Researcher: The target is a DUF1579 domain-containing protein from Microvirga, possibly a single domain of it: MKKFLCLAVALGITSSFAAGQVQALATWIGSWDYVLRHDQDGKPQAAFARLRGDNEALLWLTCSRMPVGEDLPEVVSMTAAVSQKSYLGPSAPRGRSTIYWFDDGSPELSYWVYRGRVGRLANSEQVSLFLKKLSGARSLVIELSNYRYETQRSEFQLNAADTKAVAERFRQDCRDIAGRVSADQSLIH

The starting nanobody, numbered sequentially, is: QVQLVESGGGLVQAGGSLKVSCAASGRISDDYSMAWFRQAPGKEREFVSGILLEEITFYADSVKGRFTISRDNTKNTVSLQMDSLKPEDTAVYYCAASSRFAAAGGPAEDMDYWGQGTQVTVSS

This is the structural model for those sequences.
Amino acid sequence: MKKFLCLAVALGITSSFAAGQVQALATWIGSWDYVLRHDQDGKPQAAFARLRGDNEALLWLTCSRMPVGEDLPEVVSMTAAVSQKSYLGPSAPRGRSTIYWFDDGSPELSYWVYRGRVGRLANSEQVSLFLKKLSGARSLVIELSNYRYETQRSEFQLNAADTKAVAERFRQDCRDIAGRVSADQSLIH
Amino acid sequence: QVQLVESGGGLVQAGGSLKVSCAASGRISDDYSMAWFRQAPGKEREFVSGILLEEITFYADSVKGRFTISRDNTKNTVSLQMDSLKPEDTAVYYCAASSRFAAAGGPAEDMDYWGQGTQVTVSS
Repeated sequence: MKKFLCLAVALGITSSFAAGQVQALATWIGSWDYVLRHDQDGKPQAAFARLRGDNEALLWLTCSRMPVGEDLPEVVSMTAAVSQKSYLGPSAPRGRSTIYWFDDGSPELSYWVYRGRVGRLANSEQVSLFLKKLSGARSLVIELSNYRYETQRSEFQLNAADTKAVAERFRQDCRDIAGRVSADQSLIH
Repeated sequence: QVQLVESGGGLVQAGGSLKVSCAASGRISDDYSMAWFRQAPGKEREFVSGILLEEITFYADSVKGRFTISRDNTKNTVSLQMDSLKPEDTAVYYCAASSRFAAAGGPAEDMDYWGQGTQVTVSS
């Protein structure tokens, strides 16, 4: 009887929560934590990928439909981000100069928008290029600077097969999220 | 390891506002997703809102536009501002944390830590 009750409770809990939460279940792709969320109509709404680095740093890939206002159409936001332990403070809206390296390659520089402990790259074309380089690399080092010009180094080890799989899935899911917005005839009419 | 303590519950009239907060002890950082769940009498615990990083938020459809989740990692807190409250919002509100993306609408079983809950009562 107790074994029946434990099994029934486990099956009931799994069935009940799986039915209501299948759309947002997290999964692993190697060391990457990945989630695809669907809206109540079963259409893709958001995709997130996260990788742990050294010193509590996290590398984030995010794509979502975001409301802008009650009467405005949704906007698709595609970002790459690094969160880390130290407070960086806000940057200007155009961003703060941010330097990073893939493998033993030349340093790359772009403008990332800072807030709190996070630096974000939000231009979709730059994020796509960043993903392409990420897929081909074994490591990423990024230096984030606070407003006193003190740098914080974050290091990520990249498994090539896993990172390629995540990048491909993330690009496809973000296209599907954006295609939902584009297929909505309200933007055309 | 991580202890979550909710506060700010109480009695409020329909149409009113209330803010509930969750203080976390121990090591909590941006790699934890944080969420609010609620449980009305006779009902199962349900997802209300979640937050990843300081800016990526999720809401149950029943609370969108009325509730706002926020996180302050410098104060080690997560808060839920509840506006335009309705009698059906009456529940015990629980703070939860997970080392995964479960706050993006995942099941309650994926949460690693739970608070004790705070009662919110909305009178008509």

Modeller: Every structure and outcome here is computed, and none rests on a binding measurement.

Researcher: What do F101W and P107R do together in the nanobody's CDR3?

Modeller: The starting design has no reliable placement, so the old contacts are unknown. The pair scores above it and becomes the working design. W101 rests against target D33 and V35, while R107 finds no steady partner. The broad ring may provide an anchor, but neither change is isolated.

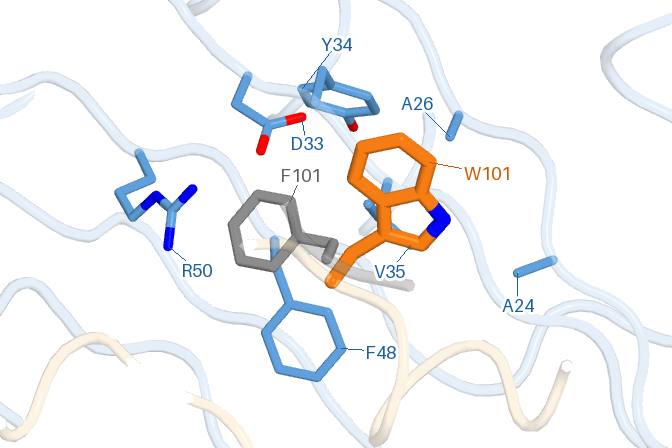
F101W near target D33 and V35, with the old side chain gray, the new one orange and target residues blue. The close-ups each come from a single predicted structure, whose polar contacts are dashed; the discussion ignores those that don't recur across predictions.

Researcher: And G105L? That CDR3 glycine only grazes target V22 and A24.

Modeller: It is predicted to boost binding and is kept. L105 meets target A24 and V35, and its backbone hydrogen-bonds to target R37. Leucine probably covers nonpolar surface that glycine leaves bare.

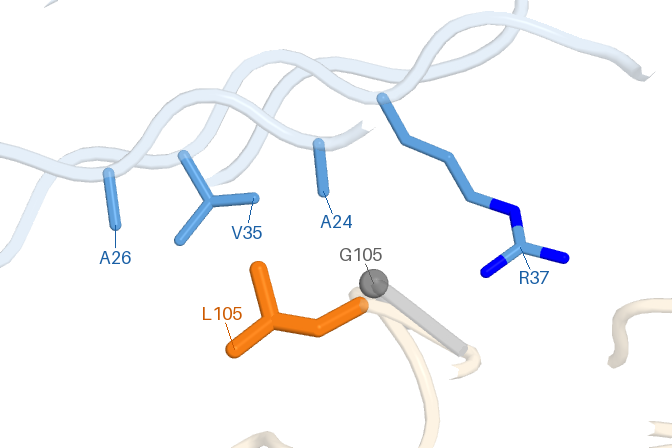
G105L with target A24, V35 and R37.

Researcher: In CDR1, D31 forms a salt bridge with target R52 and touches target L58. What about D31F?

Modeller: It scores far below the working design, with no dependable pose. A bulky, uncharged ring likely suits this spot beside an arginine poorly.

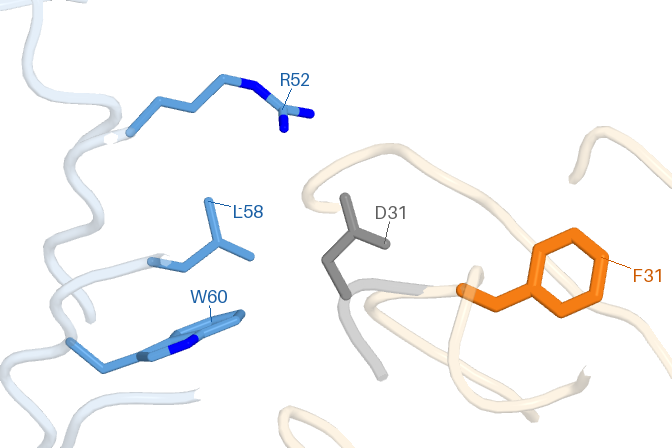
D31F overlaid on the earlier pose, with target R52, L58 and W60.

Researcher: How about D30P with A104T? In CDR1, D30 touches target R117; in CDR3, A104 contacts target F48 and makes a backbone hydrogen bond to target R37.

Modeller: Together they are predicted to be severely damaging, and the placement becomes uncertain. Proline or the branched threonine could strain its loop, but their effects cannot be separated.

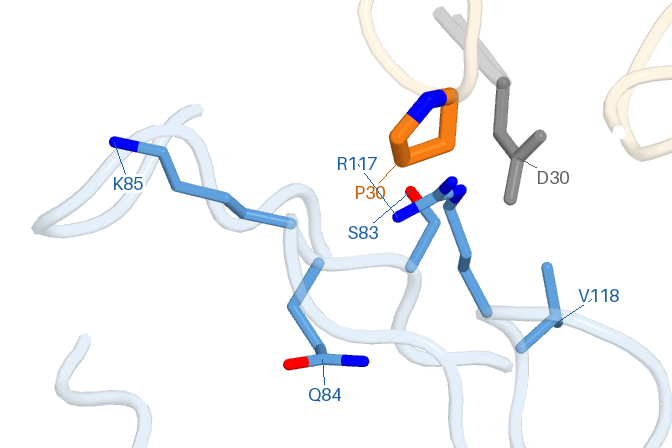
D30P near target S83, R117 and V118.

Researcher: What if CDR2 takes E55Q and F58N? E55 forms salt bridges with target R115 and R120, and F58 lies against target R37, A46 and F48.

Modeller: That is predicted to impair binding greatly, leaving no trustworthy pose. Losing the charge, the ring or both could be responsible.

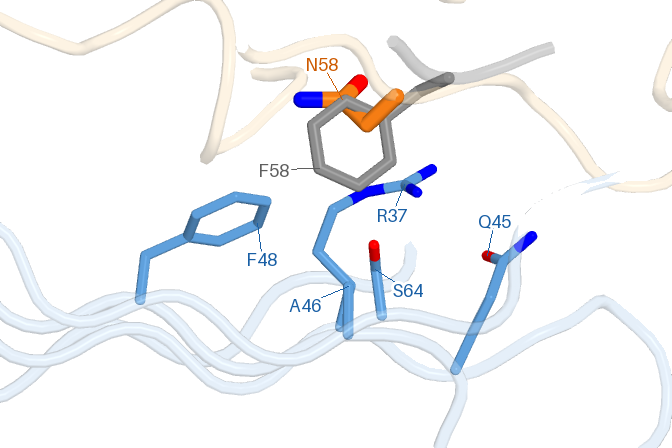
F58N with target R37, A46 and F48.

Researcher: And F58Y alone, at that same patch?

Modeller: It scores far lower too, without a settled pose. Tyrosine adds only a hydroxyl, so the site may lack room or a partner for a polar tip.

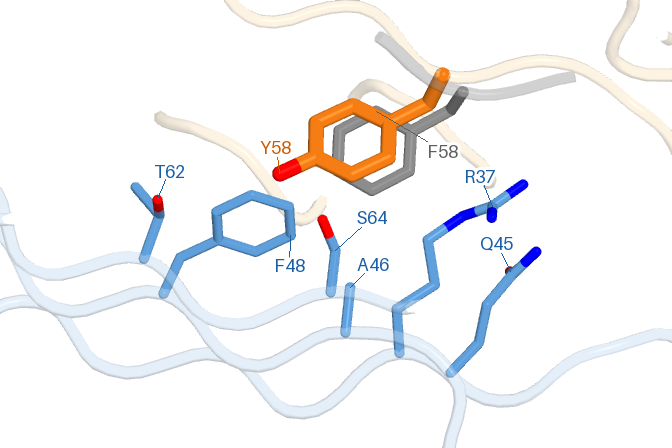
F58Y with target R37, F48, T62 and S64.

Researcher: L52 in CDR2 sits against target F48 and W60. How does L52Y fare?

Modeller: It is predicted to diminish binding sharply, and no clear pose emerges. Tyrosine is plausibly too large for the space beside those rings.

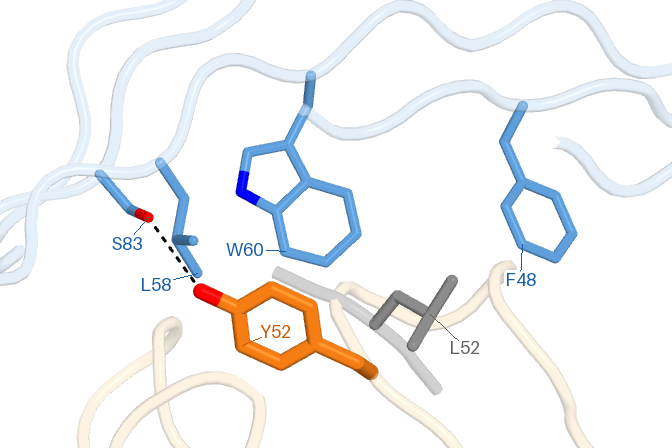
L52Y near target F48 and W60.

Researcher: What about L105F with D110G in CDR3? L105 contacts target A24, V35 and R37, while D110 just brushes target K2.

Modeller: The variant falls far below the working design and cannot be placed reliably. The ring might crowd leucine's site, or glycine might loosen the loop.

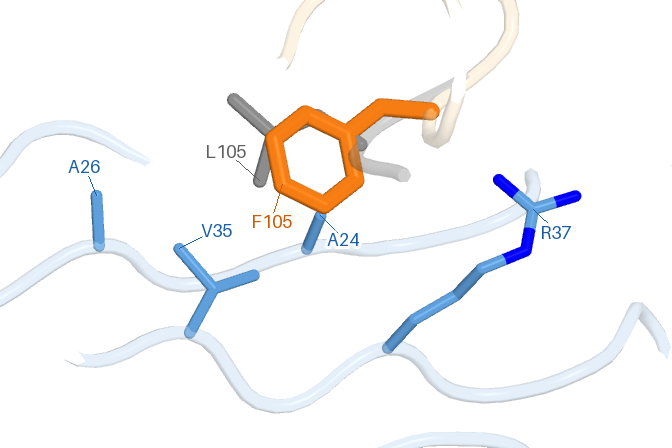
L105F with target A24, V35 and R37.

Researcher: Back at the nanobody's F58, against target R37, A46 and F48, what does F58L do?

Modeller: It is predicted to impair binding. L58 still meets target R37 and F48 but loses A46, and the pose shifts, with nanobody E54 gaining a salt bridge to target R115. Phenylalanine seems to fit best: leucine covers less, and the variants with polar replacements fare worse still.

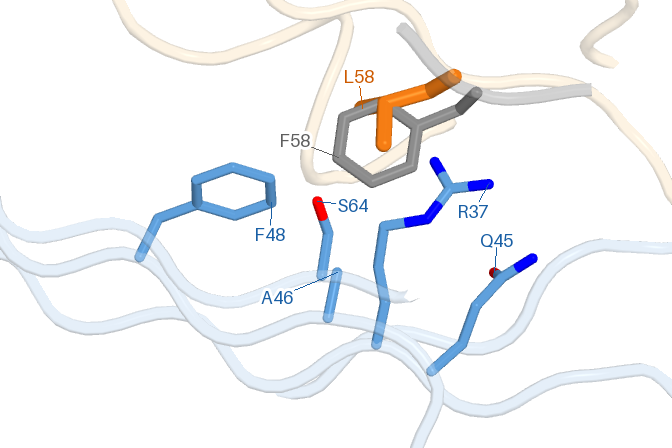
F58L with target R37, A46 and F48.

Researcher: R107 in CDR3 has no steady target contact. What happens with R107F?

Modeller: The change is predicted to be highly damaging, and the pose becomes unreliable. The contacts don't explain why.

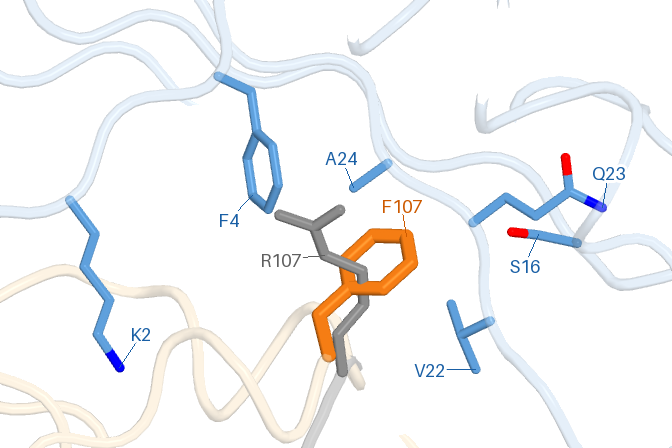
R107F near target F4, V22 and A24.

Researcher: And A103G? That CDR3 alanine hydrogen-bonds to target R37 through its backbone.

Modeller: It scores far below the working design, with no convincing placement. Glycine could make the same bond, so added loop flexibility is a possible cause.

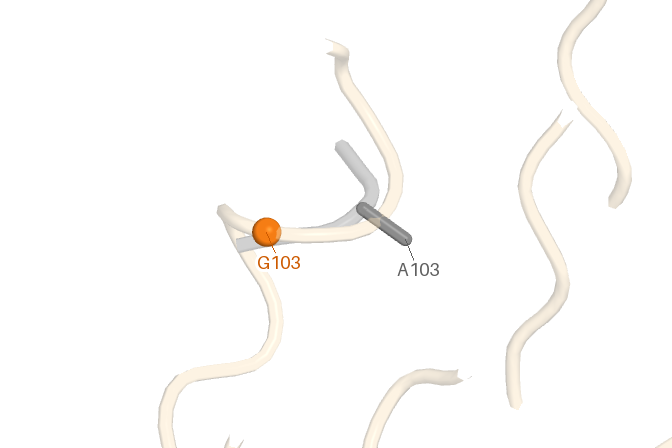
A103G overlaid on the earlier pose, with no target residue close enough to draw.

Researcher: What about W101L? In the working design, this CDR3 tryptophan touches target D33, V35, F48, A49, R50 and W60.

Modeller: It is predicted to improve binding greatly and is carried forward. L101 keeps the same partners, and nanobody S99 gains a backbone hydrogen bond to target R50. A compact, nonaromatic side chain may let the loop settle better onto the target's strands.

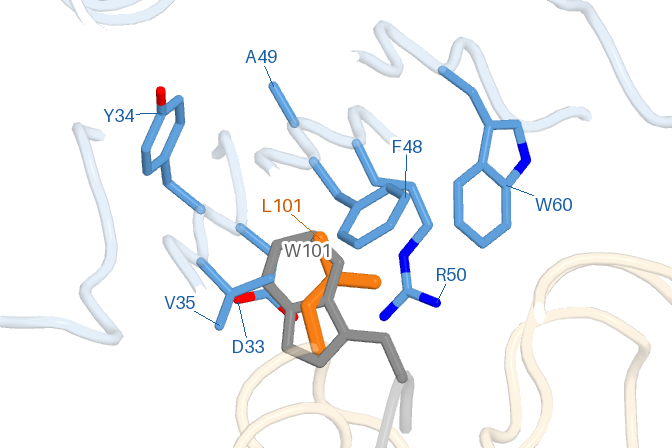
W101L with target D33, V35, F48, R50 and W60.

Researcher: Its neighbour A102 makes only light contact with target A26 and V35. How does A102Y do?

Modeller: It scores far lower. Y102 rests on target A26, nanobody R100 gains a salt bridge with target D33, and nanobody D30 reaches target S83. These gains don't explain the drop, though the large ring may disturb the loop's seating.

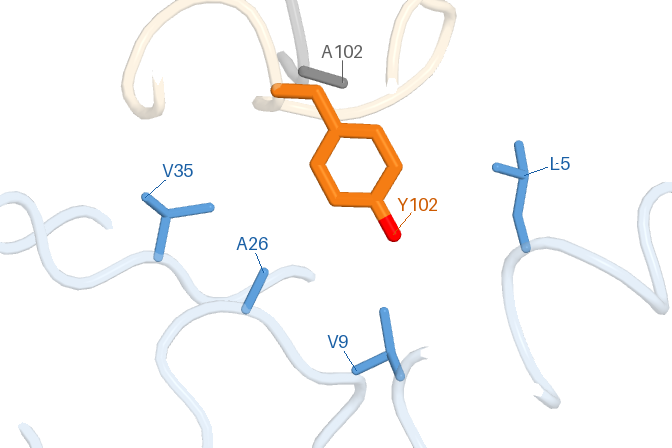
A102Y near target A26 and V35.

Researcher: And Y59D, at a CDR2 position with no steady target contact?

Modeller: It is predicted to be tolerated, scoring about the same, and is not adopted. D59 also lacks a partner, which probably explains the indifference. Nanobody R100 again pairs with target D33, without evident benefit.

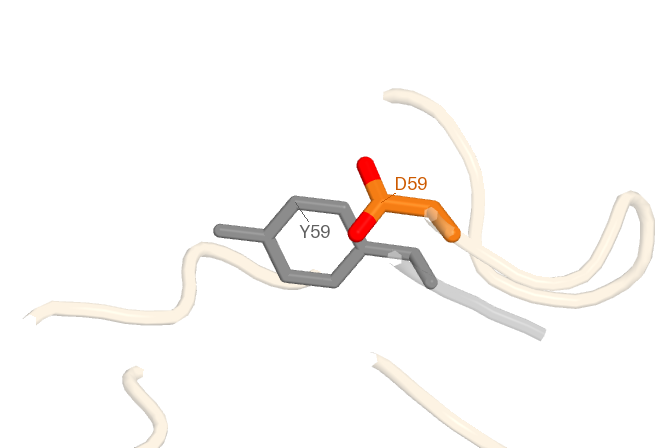
Y59D, with no target residue close enough to draw.

Researcher: What do D30E and A104L do? In CDR1, D30 now only skims target R117, and in CDR3, A104 has its backbone hydrogen bond to target R37.

Modeller: The pair is predicted to be advantageous and joins the working design. E30 lies against target S83 and R117, while L104 keeps the backbone bond and adds contact with target V35 and F48. Longer reach could help at either position, so neither takes the credit alone.

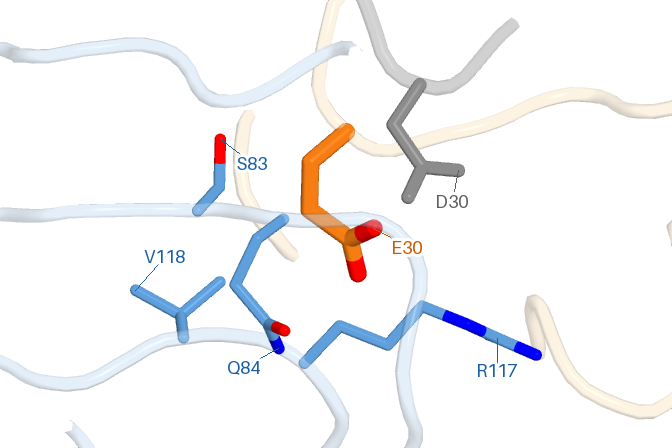
D30E with target S83, R117 and V118.

Researcher: S33 in CDR1 has no steady target contact. What about S33F?

Modeller: It scores above the working design and is kept, although F33 has no steady partner either. Nanobody E30 gains a hydrogen bond to the backbone of target R117, D31 reaches target W60, and L101 reaches target Y34. Meanwhile, nanobody D31 loses its backbone bond to target R50 and salt bridge to target R52, and L101 loses a backbone bond to target D33. The effect looks indirect, perhaps through reshaped loops.

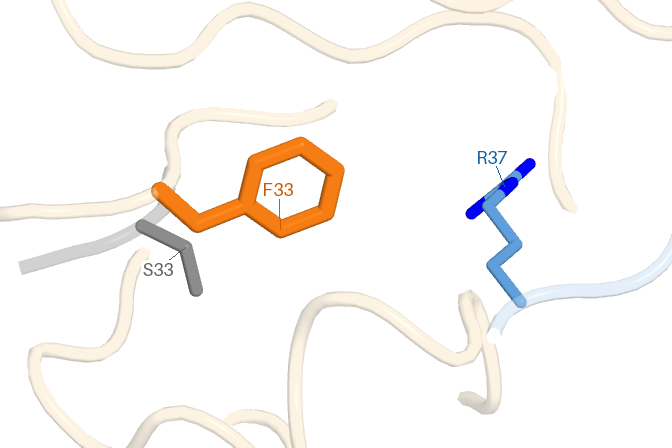
S33F with target R37.

Researcher: How about L53Y with G106D? In CDR2, L53 rests on target W60; in CDR3, G106 grazes target R37.

Modeller: They are predicted to diminish binding and are dropped. Y53 hydrogen-bonds to target W60 and touches target V118, D106 forms a salt bridge with target R37, and nanobody D31 hydrogen-bonds to target S83. However, nanobody E30, D31 and F47 lose contact with target V118, L58 and R37, respectively. The lost packing may outweigh the new polar bonds.

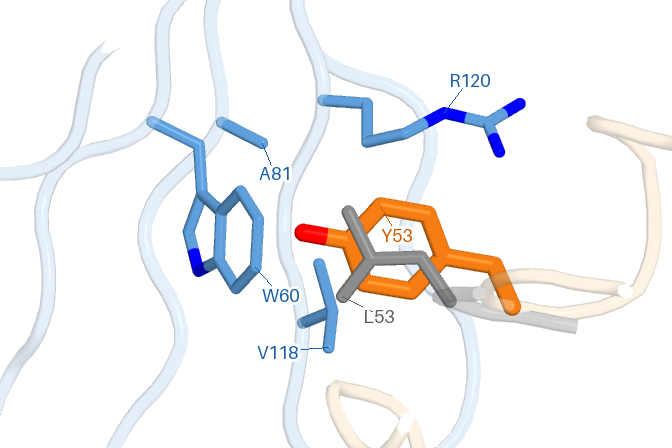
L53Y with target W60, V118 and R120.

Researcher: Which design is best overall?

Modeller: The one carrying D30E, S33F, F101L, A104L, G105L and P107R. It scores far above the start and has a confidently predicted interface: QVQLVESGGGLVQAGGSLKVSCAASGRISEDYFMAWFRQAPGKEREFVSGILLEEITFYADSVKGRFTISRDNTKNTVSLQMDSLKPEDTAVYYCAASSRLAALLGRAEDMDYWGQGTQVTVSS

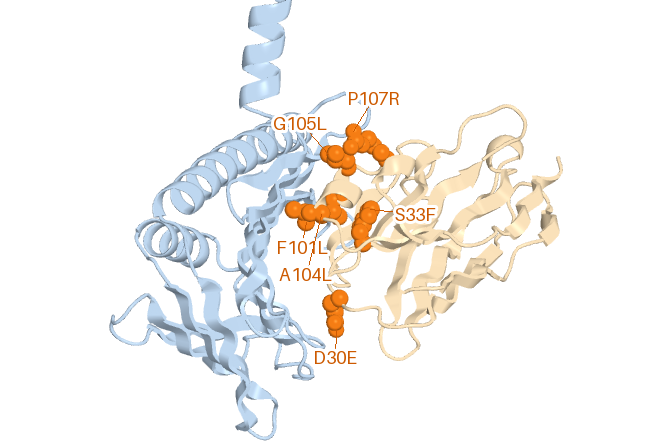
The final complex, with the target pale blue, the nanobody pale orange and side chains that differ from the start as orange spheres.

Researcher: What does this target want from a binder?

Modeller: The predictions favor moderately sized hydrophobic side chains across its strands. Nanobody L101 covers target V35, F48 and W60, L104 meets target F48, and L105 meets target L25, A26 and V35. From CDR2, L52, L53 and I56 share the F48 and W60 patch, and position 58 prefers phenylalanine against target R37, A46 and F48. Backbone hydrogen bonds from nanobody S99 and L104 to target R50 and R37 accompany this packing.

Around it, acidic side chains complement the target's arginines: nanobody E30 pairs with R117, E54 with R115, and E55 with R115 and R120. Nanobody R27 pairs with target E56.

On the nanobody, the predictions also favor keeping D31, F33, A103 and R107, although F33 and R107 lack steady contacts. They argue against phenylalanine at 31 or 107, tyrosine at 52, 58 or 102, glycine at 103, and adding polar bonds at the expense of existing packing.